Side-chain requirements for a minibinder against TssJ

The binding site on TssJ, a type VI secretion system lipoprotein from Nannocystis, poses a mixed chemical problem. A binder must cover exposed nonpolar side chains while accommodating a charged arginine and a serine-rich loop, whose polar groups are costly to bury without partners.

Target: MTRRSLLAAMLVALASALPGCKAEAPPKTPKEPTVTLTVRAAKNSNNGRPLQVVVRTATRKSFVEDDYSTVARLVVQPDETVVQTLVVLPGQESVIPLTFAKAPEAIAVYGLFSSSKGESWKLLAERPAAIAVITGESAFERSDVRVRDISKARN

Starting binder, 80 residues: DDDDDADDLSPEQFERFAAVLERRLAEAIEQGDEAKMQNALQRVFDRVEEQASEENREAIWRKILDIYAYFLYLLLKQQQ

Structure prediction before any mutation:
Amino acid sequence: MTRRSLLAAMLVALASALPGCKAEAPPKTPKEPTVTLTVRAAKNSNNGRPLQVVVRTATRKSFVEDDYSTVARLVVQPDETVVQTLVVLPGQESVIPLTFAKAPEAIAVYGLFSSSKGESWKLLAERPAAIAVITGESAFERSDVRVRDISKARN
Amino acid sequence: DDDDDADDLSPEQFERFAAVLERRLAEAIEQGDEAKMQNALQRVFDRVEEQASEENREAIWRKILDIYAYFLYLLLKQQQ
């Protein structure tokens, strides 16, 4: 029985013509937008349980329409809008660089808390450059969104 | 998926279903096998999609994810 693994097609030799340190000005505007997501779970996060978090690209309309069941299904079968799913443990911090082919208009962050009230389980970040959230006992307790100021400089 | 129209999940059926899920998750933890946990979750979600009315799905899914999150926490603590 022969087994053929797909060989990784090519390793890109990235180190061909490196400028020396400080030989060049800082790089131009990055060509691939990146959003830094920081999720910090308090020690009582989700009543001491791990919290399933779903991060997806969104519009205001889709964010408003997203309910718990819709988002929970994405844990099992993520679609193309899902950027990241993660489990956040009580007392832990996760820092995740999210890279996109195109700067997203908005990113939604959902915490699938065991219980939650109103909109406290979801957050919409519009034109974000960075997102920082703290998960508490049954809700996002703090969020901070740094808005992208460079993303529109050329367009 | 509208074609799984039999009966909506009764509380008794859900409790048996939850017990099976918990047993499979516990087995996965004993084996340190996160993929088995994910498989167990996916099977349960597939059954909920087939058997629960649209009106009851959120309540059922909250309970399922509550069970899953607890066992996933146990697995991650075990691996520390």

All structures and effects here are computed, with outcomes resting on a model's assessment of the predicted interface and not on measurement. Each round mutates the best binder so far, called the template. Mutations are always in the binder, and three-letter names denote target residues unless marked otherwise.

The binder's second helix lies against Arg73 and Val76 on a target helix. Its third helix runs from Tyr68 past the Leu112–Ser116 loop to Pro50, Val87 and Leu89.

Round 1 changes arginine 62 to methionine and tyrosine 73 to leucine, both in the third helix. The arginine packs against Tyr68 and hydrogen-bonds to the Phe113 backbone, while the tyrosine covers Pro50 and Leu89. With these mutations, the binder likely ranks far below the template. No reliable pose emerges. Methionine cannot replace the hydrogen bond and leucine offers less surface, but their effects cannot be separated.

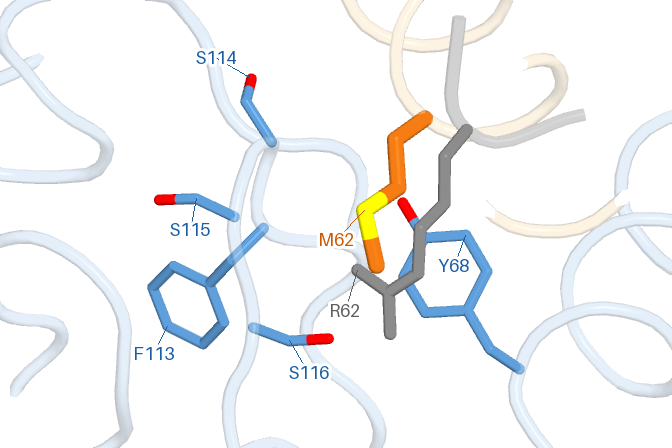
Arginine 62 to methionine near target Tyr68 and Phe113–Ser116, with the old side chain gray, the new one orange and target residues blue. Dashes in these pictures mark polar contacts in a single prediction; the text follows the consensus of the predictions, so the two can differ.

Round 2 changes alanine 69 to threonine, where the third helix touches Pro50. The predicted effect is that binding gets stronger. Threonine reaches Leu51, Gln52 and Val87 as well as Pro50, so its small branched side chain probably fills space that alanine leaves empty. The mutation enters the template.

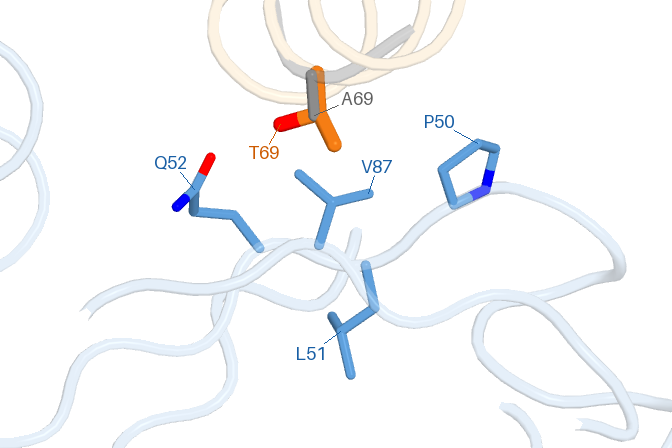
Alanine 69 to threonine with target Pro50, Leu51, Gln52 and Val87, the old binder overlaid on the new pose.

Round 3 changes arginine 62 to valine and threonine 69 to phenylalanine. The arginine now bonds to Ser116 as well as Phe113, and the threonine occupies the niche by Pro50. The mutant is expected to bind much less avidly than the template. The model cannot place it with confidence. Lost hydrogen bonds, crowding by the ring, or both could be responsible.

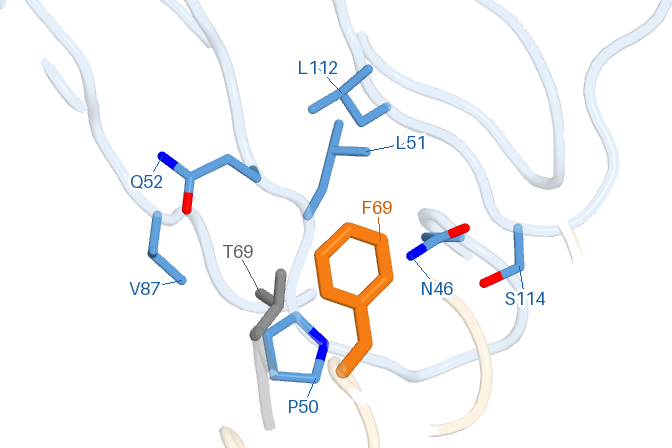
Threonine 69 to phenylalanine among target residues including Pro50, Leu51, Gln52 and Val87.

Round 4 changes glutamine 42 to lysine and phenylalanine 45 to methionine in the second helix. The glutamine touches Val76 and hydrogen-bonds to Gln77, and the phenylalanine rests on Arg73. The resulting binder likely ranks above the template. Lysine lies along Val76 and Gln77, methionine contacts Ala72 and Arg73, and binder Asp46 gains a salt bridge to Arg73. Flexible chains may fit this helix better, although neither mutation can be credited alone. Both are kept.

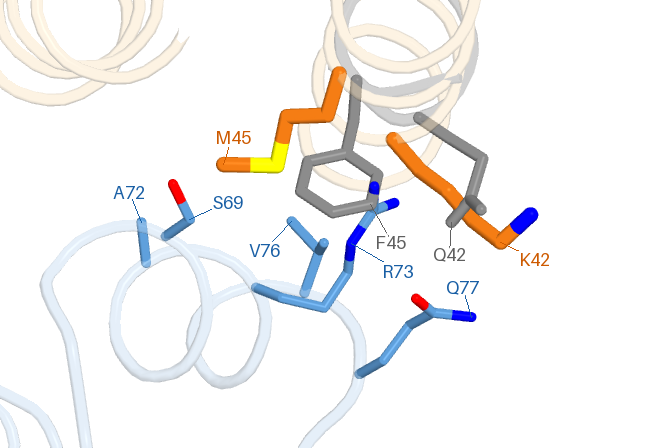
Glutamine 42 to lysine and phenylalanine 45 to methionine beside target Ala72, Arg73, Val76 and Gln77.

Round 5 changes glutamine 38 to methionine and arginine 62 to leucine. The glutamine sits against Val76 from the second helix, while the arginine links Tyr68 to the serine loop. Predicted binding gets much weaker. The placement is again uncertain. A nonpolar residue at position 62 is the recurring suspect, though it has a companion mutation each time.

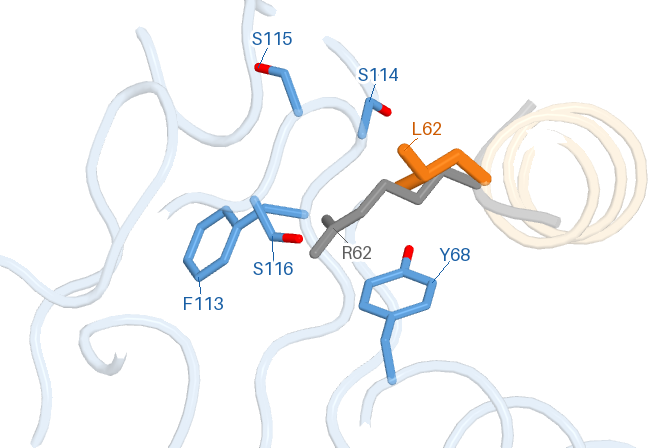
Arginine 62 to leucine near target Tyr68 and Phe113–Ser116.

Round 6 changes arginine 62 to glutamate and leucine 65 to phenylalanine. The arginine bonds to Phe113 and Ser116, and the leucine, a turn further along, contacts Ala72 and Leu112. This mutant is predicted to bind far less avidly than the template. Glutamate bonds to Ser116 but cannot donate to the Phe113 backbone. Phenylalanine adds Gln52 and Val75 contacts, while binder Thr69 loses Leu51 and Val87, so the ring may be displacing useful packing.

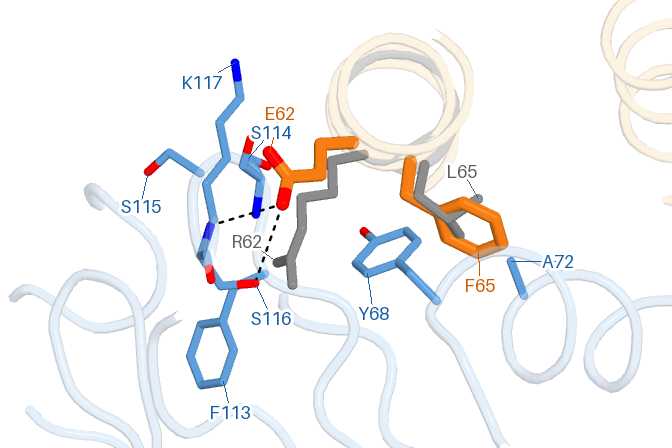
Arginine 62 to glutamate and leucine 65 to phenylalanine with target Tyr68, Ala72 and Phe113–Lys117, the old binder overlaid on the new pose.

Round 7 changes leucine 41 to phenylalanine and aspartate 66 to proline. The leucine, in the second helix, covers Val76, and the aspartate, in the third, hydrogen-bonds to Ser114. With this pair, the binder likely ranks far below the template. Phenylalanine keeps the Val76 contact, but proline only grazes Arg49 and Ser114, and binder Asp46 loses its salt bridge. Proline is the more plausible cause because it removes a hydrogen bond and tends to distort helices.

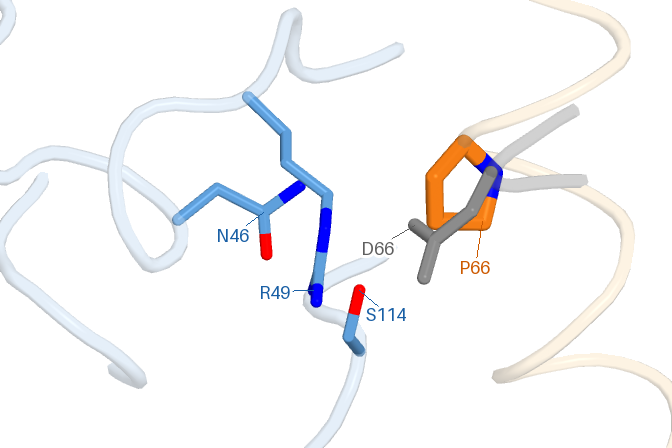
Aspartate 66 to proline near target Asn46, Arg49 and Ser114.

Round 8 changes arginine 62 to glutamine and tyrosine 70 to arginine. The arginine engages the serine loop, whereas the tyrosine, in the same helix, just brushes Pro50. The predicted effect is weaker binding. Position 70 remains peripheral. Glutamine keeps the Phe113 bond but not the one to Ser116, and binder Asp66 loses its bond to Ser114. Retaining a donor for Phe113 may explain why the decline is milder than with earlier replacements at 62.

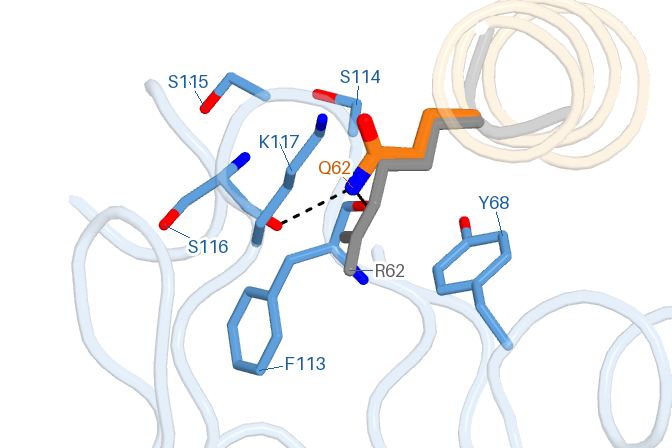
Arginine 62 to glutamine with target Tyr68 and Phe113–Lys117, the old binder overlaid on the new pose.

Round 9 changes glutamate 58 to serine, early in the third helix, where the glutamate lies against Tyr68. The mutant is expected to bind less avidly than the template. Serine makes no persistent target contact, which suggests that this position needs enough length to reach the ring.

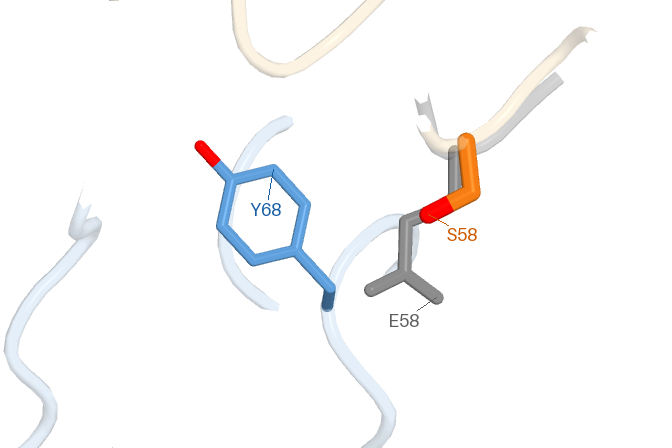
Glutamate 58 to serine beside target Tyr68.

Round 10 changes glutamine 38 to glutamate and leucine 41 to tyrosine, at two positions that rest on Val76. The binder likely ranks below the template. Both new residues still touch Val76, and tyrosine hydrogen-bonds to the Ala72 backbone, but binder Leu65 loses Ala72. Extra bulk or a charge beside the valine may outweigh the new bond.

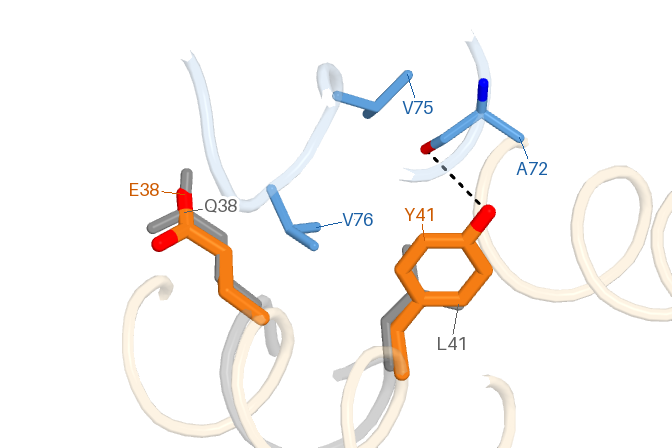
Glutamine 38 to glutamate and leucine 41 to tyrosine near target Ala72, Val75 and Val76.

Round 11 changes tyrosine 73 to arginine over Pro50 and Leu89. Binding is predicted to get weaker. Arginine touches the same two residues, so the contacts alone do not explain the result. A flat ring probably covers this nonpolar patch better than a flexible, charged chain.

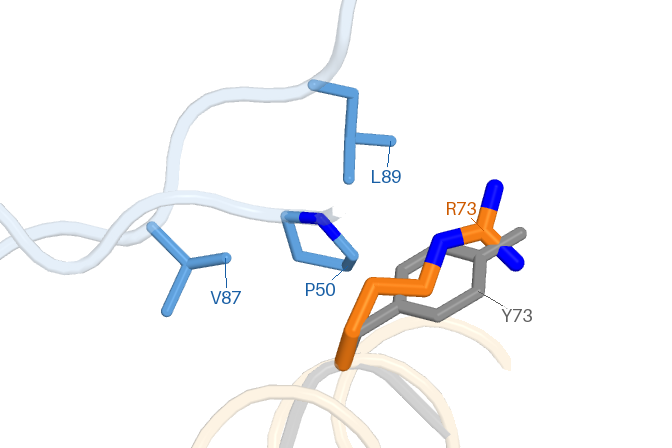
Tyrosine 73 to arginine with target Pro50, Val87 and Leu89.

Round 12 changes glutamate 49 to phenylalanine and glutamate 58 to glutamine. The first forms a salt bridge from the second helix to Arg73, and the second packs against Tyr68. The mutant is expected to bind less avidly than the template. Glutamine preserves the Tyr68 contact, while phenylalanine scarcely reaches Arg73. The lost salt bridge is the simplest explanation, although it is not tested alone.

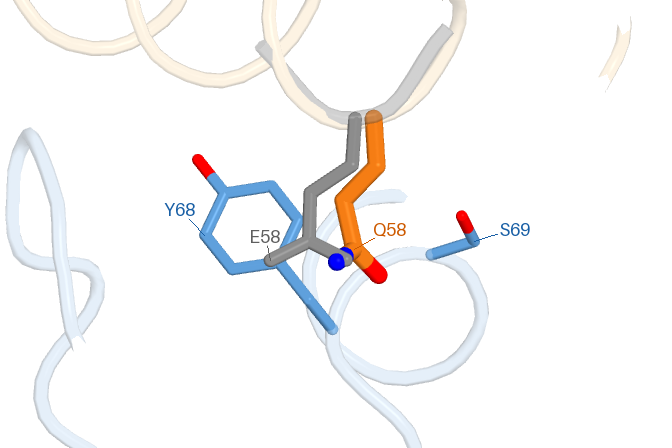
Glutamate 58 to glutamine near target Tyr68 and Ser69, the old binder overlaid on the new pose.

Round 13 changes only arginine 62 to serine, replacing the residue that spans Tyr68 and the serine loop. The binder likely ranks far below the template. Serine touches Tyr68 and bonds to the Ser114 backbone, but the bonds to Phe113 and Ser116 disappear. This isolates the importance of the arginine, which probably lies in its reach and multiple hydrogen-bond donors.

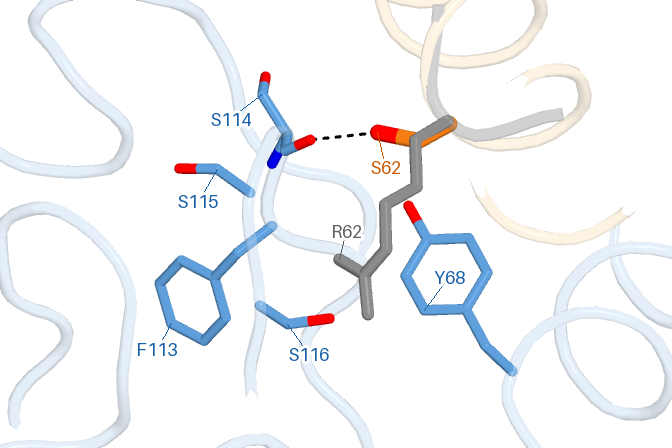
Arginine 62 to serine with target Tyr68 and Phe113–Ser116.

Round 14 changes methionine 45 to alanine, where the methionine rests on Ala72 and Arg73. The predicted effect is stronger binding. Alanine touches Val76, as binder Trp61 now does, and binder Glu49 packs against Arg73, although binder Asp46 loses its salt bridge. The smaller residue may relieve crowding near the tryptophan. Alanine is carried forward.

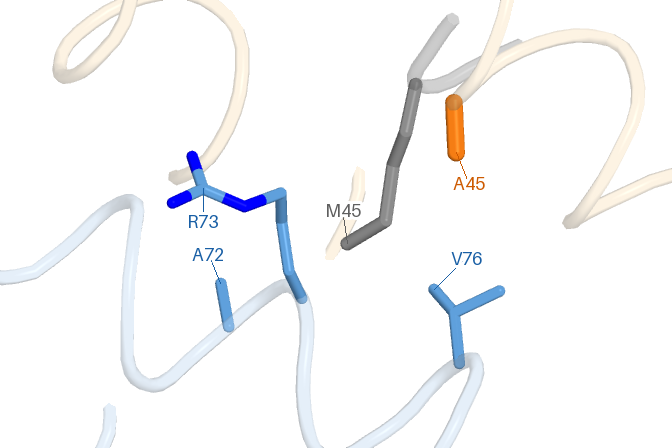
Methionine 45 to alanine beside target Ala72, Arg73 and Val76.

Round 15 changes alanine 45 to methionine and tryptophan 61 to phenylalanine. The alanine touches Val76, and the tryptophan, in the third helix, spreads across Tyr68, Ser69, Ala72, Arg73 and Val76. The mutant is expected to bind more avidly than the template. Phenylalanine contacts only Tyr68 and Ser69, methionine regains Ala72 and Arg73, and binder Asp46 recovers its salt bridge. This design differs from the round 4 design only at position 61, which isolates the smaller ring's benefit alongside methionine. The two positions may compete for space. Both mutations are kept.

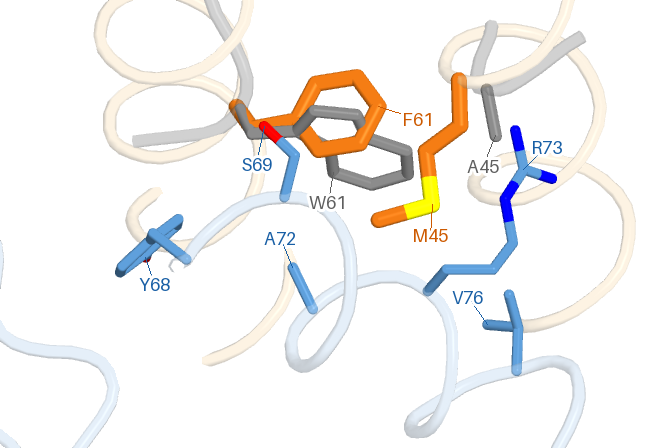
Alanine 45 to methionine and tryptophan 61 to phenylalanine with target Tyr68, Ser69, Ala72, Arg73 and Val76.

Round 16 changes tyrosine 70 to glutamate beside Pro50. The binder likely ranks alongside the template. Glutamate keeps the Pro50 contact, suggesting that this edge position does not need a ring. The template retains tyrosine.

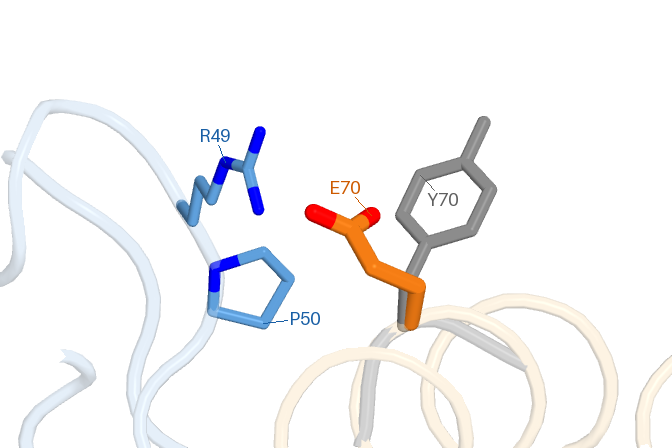
Tyrosine 70 to glutamate near target Arg49 and Pro50.

The best design is that of round 15, which has a confidently modelled interface and is predicted to bind far better than the start. Its net mutations are glutamine 42 to lysine, phenylalanine 45 to methionine, tryptophan 61 to phenylalanine and alanine 69 to threonine.

Final binder: DDDDDADDLSPEQFERFAAVLERRLAEAIEQGDEAKMQNALKRVMDRVEEQASEENREAIFRKILDIYTYFLYLLLKQQQ

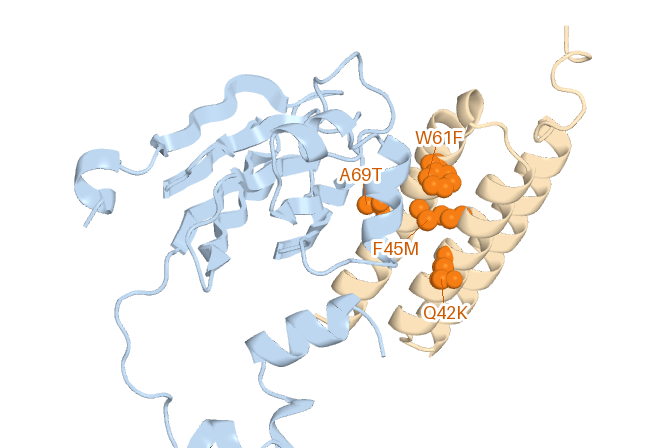
The final complex, with the target pale blue, the binder pale orange and side chains that differ from the start as orange spheres.

The predictions favor arginine at binder position 62 for the Phe113 backbone and Ser116, threonine at 69 for the niche by Pro50, and tyrosine at 73 over Pro50 and Leu89. Along the target helix, they favor a long side chain at 58 and phenylalanine at 61 against Tyr68, with methionine at 45 on Ala72 and Arg73. Evidence from paired mutations also supports lysine at 42, leucines at 41 and 65, aspartate at 66 for Ser114, and glutamate at 49 for Arg73. Position 70 appears tolerant. The predictions disfavor replacing the arginine at 62, shortening 58 or placing arginine at 73 and, less certainly, proline at 66, aromatic rings at 41, 65 or 69, and bulky residues at both 45 and 61.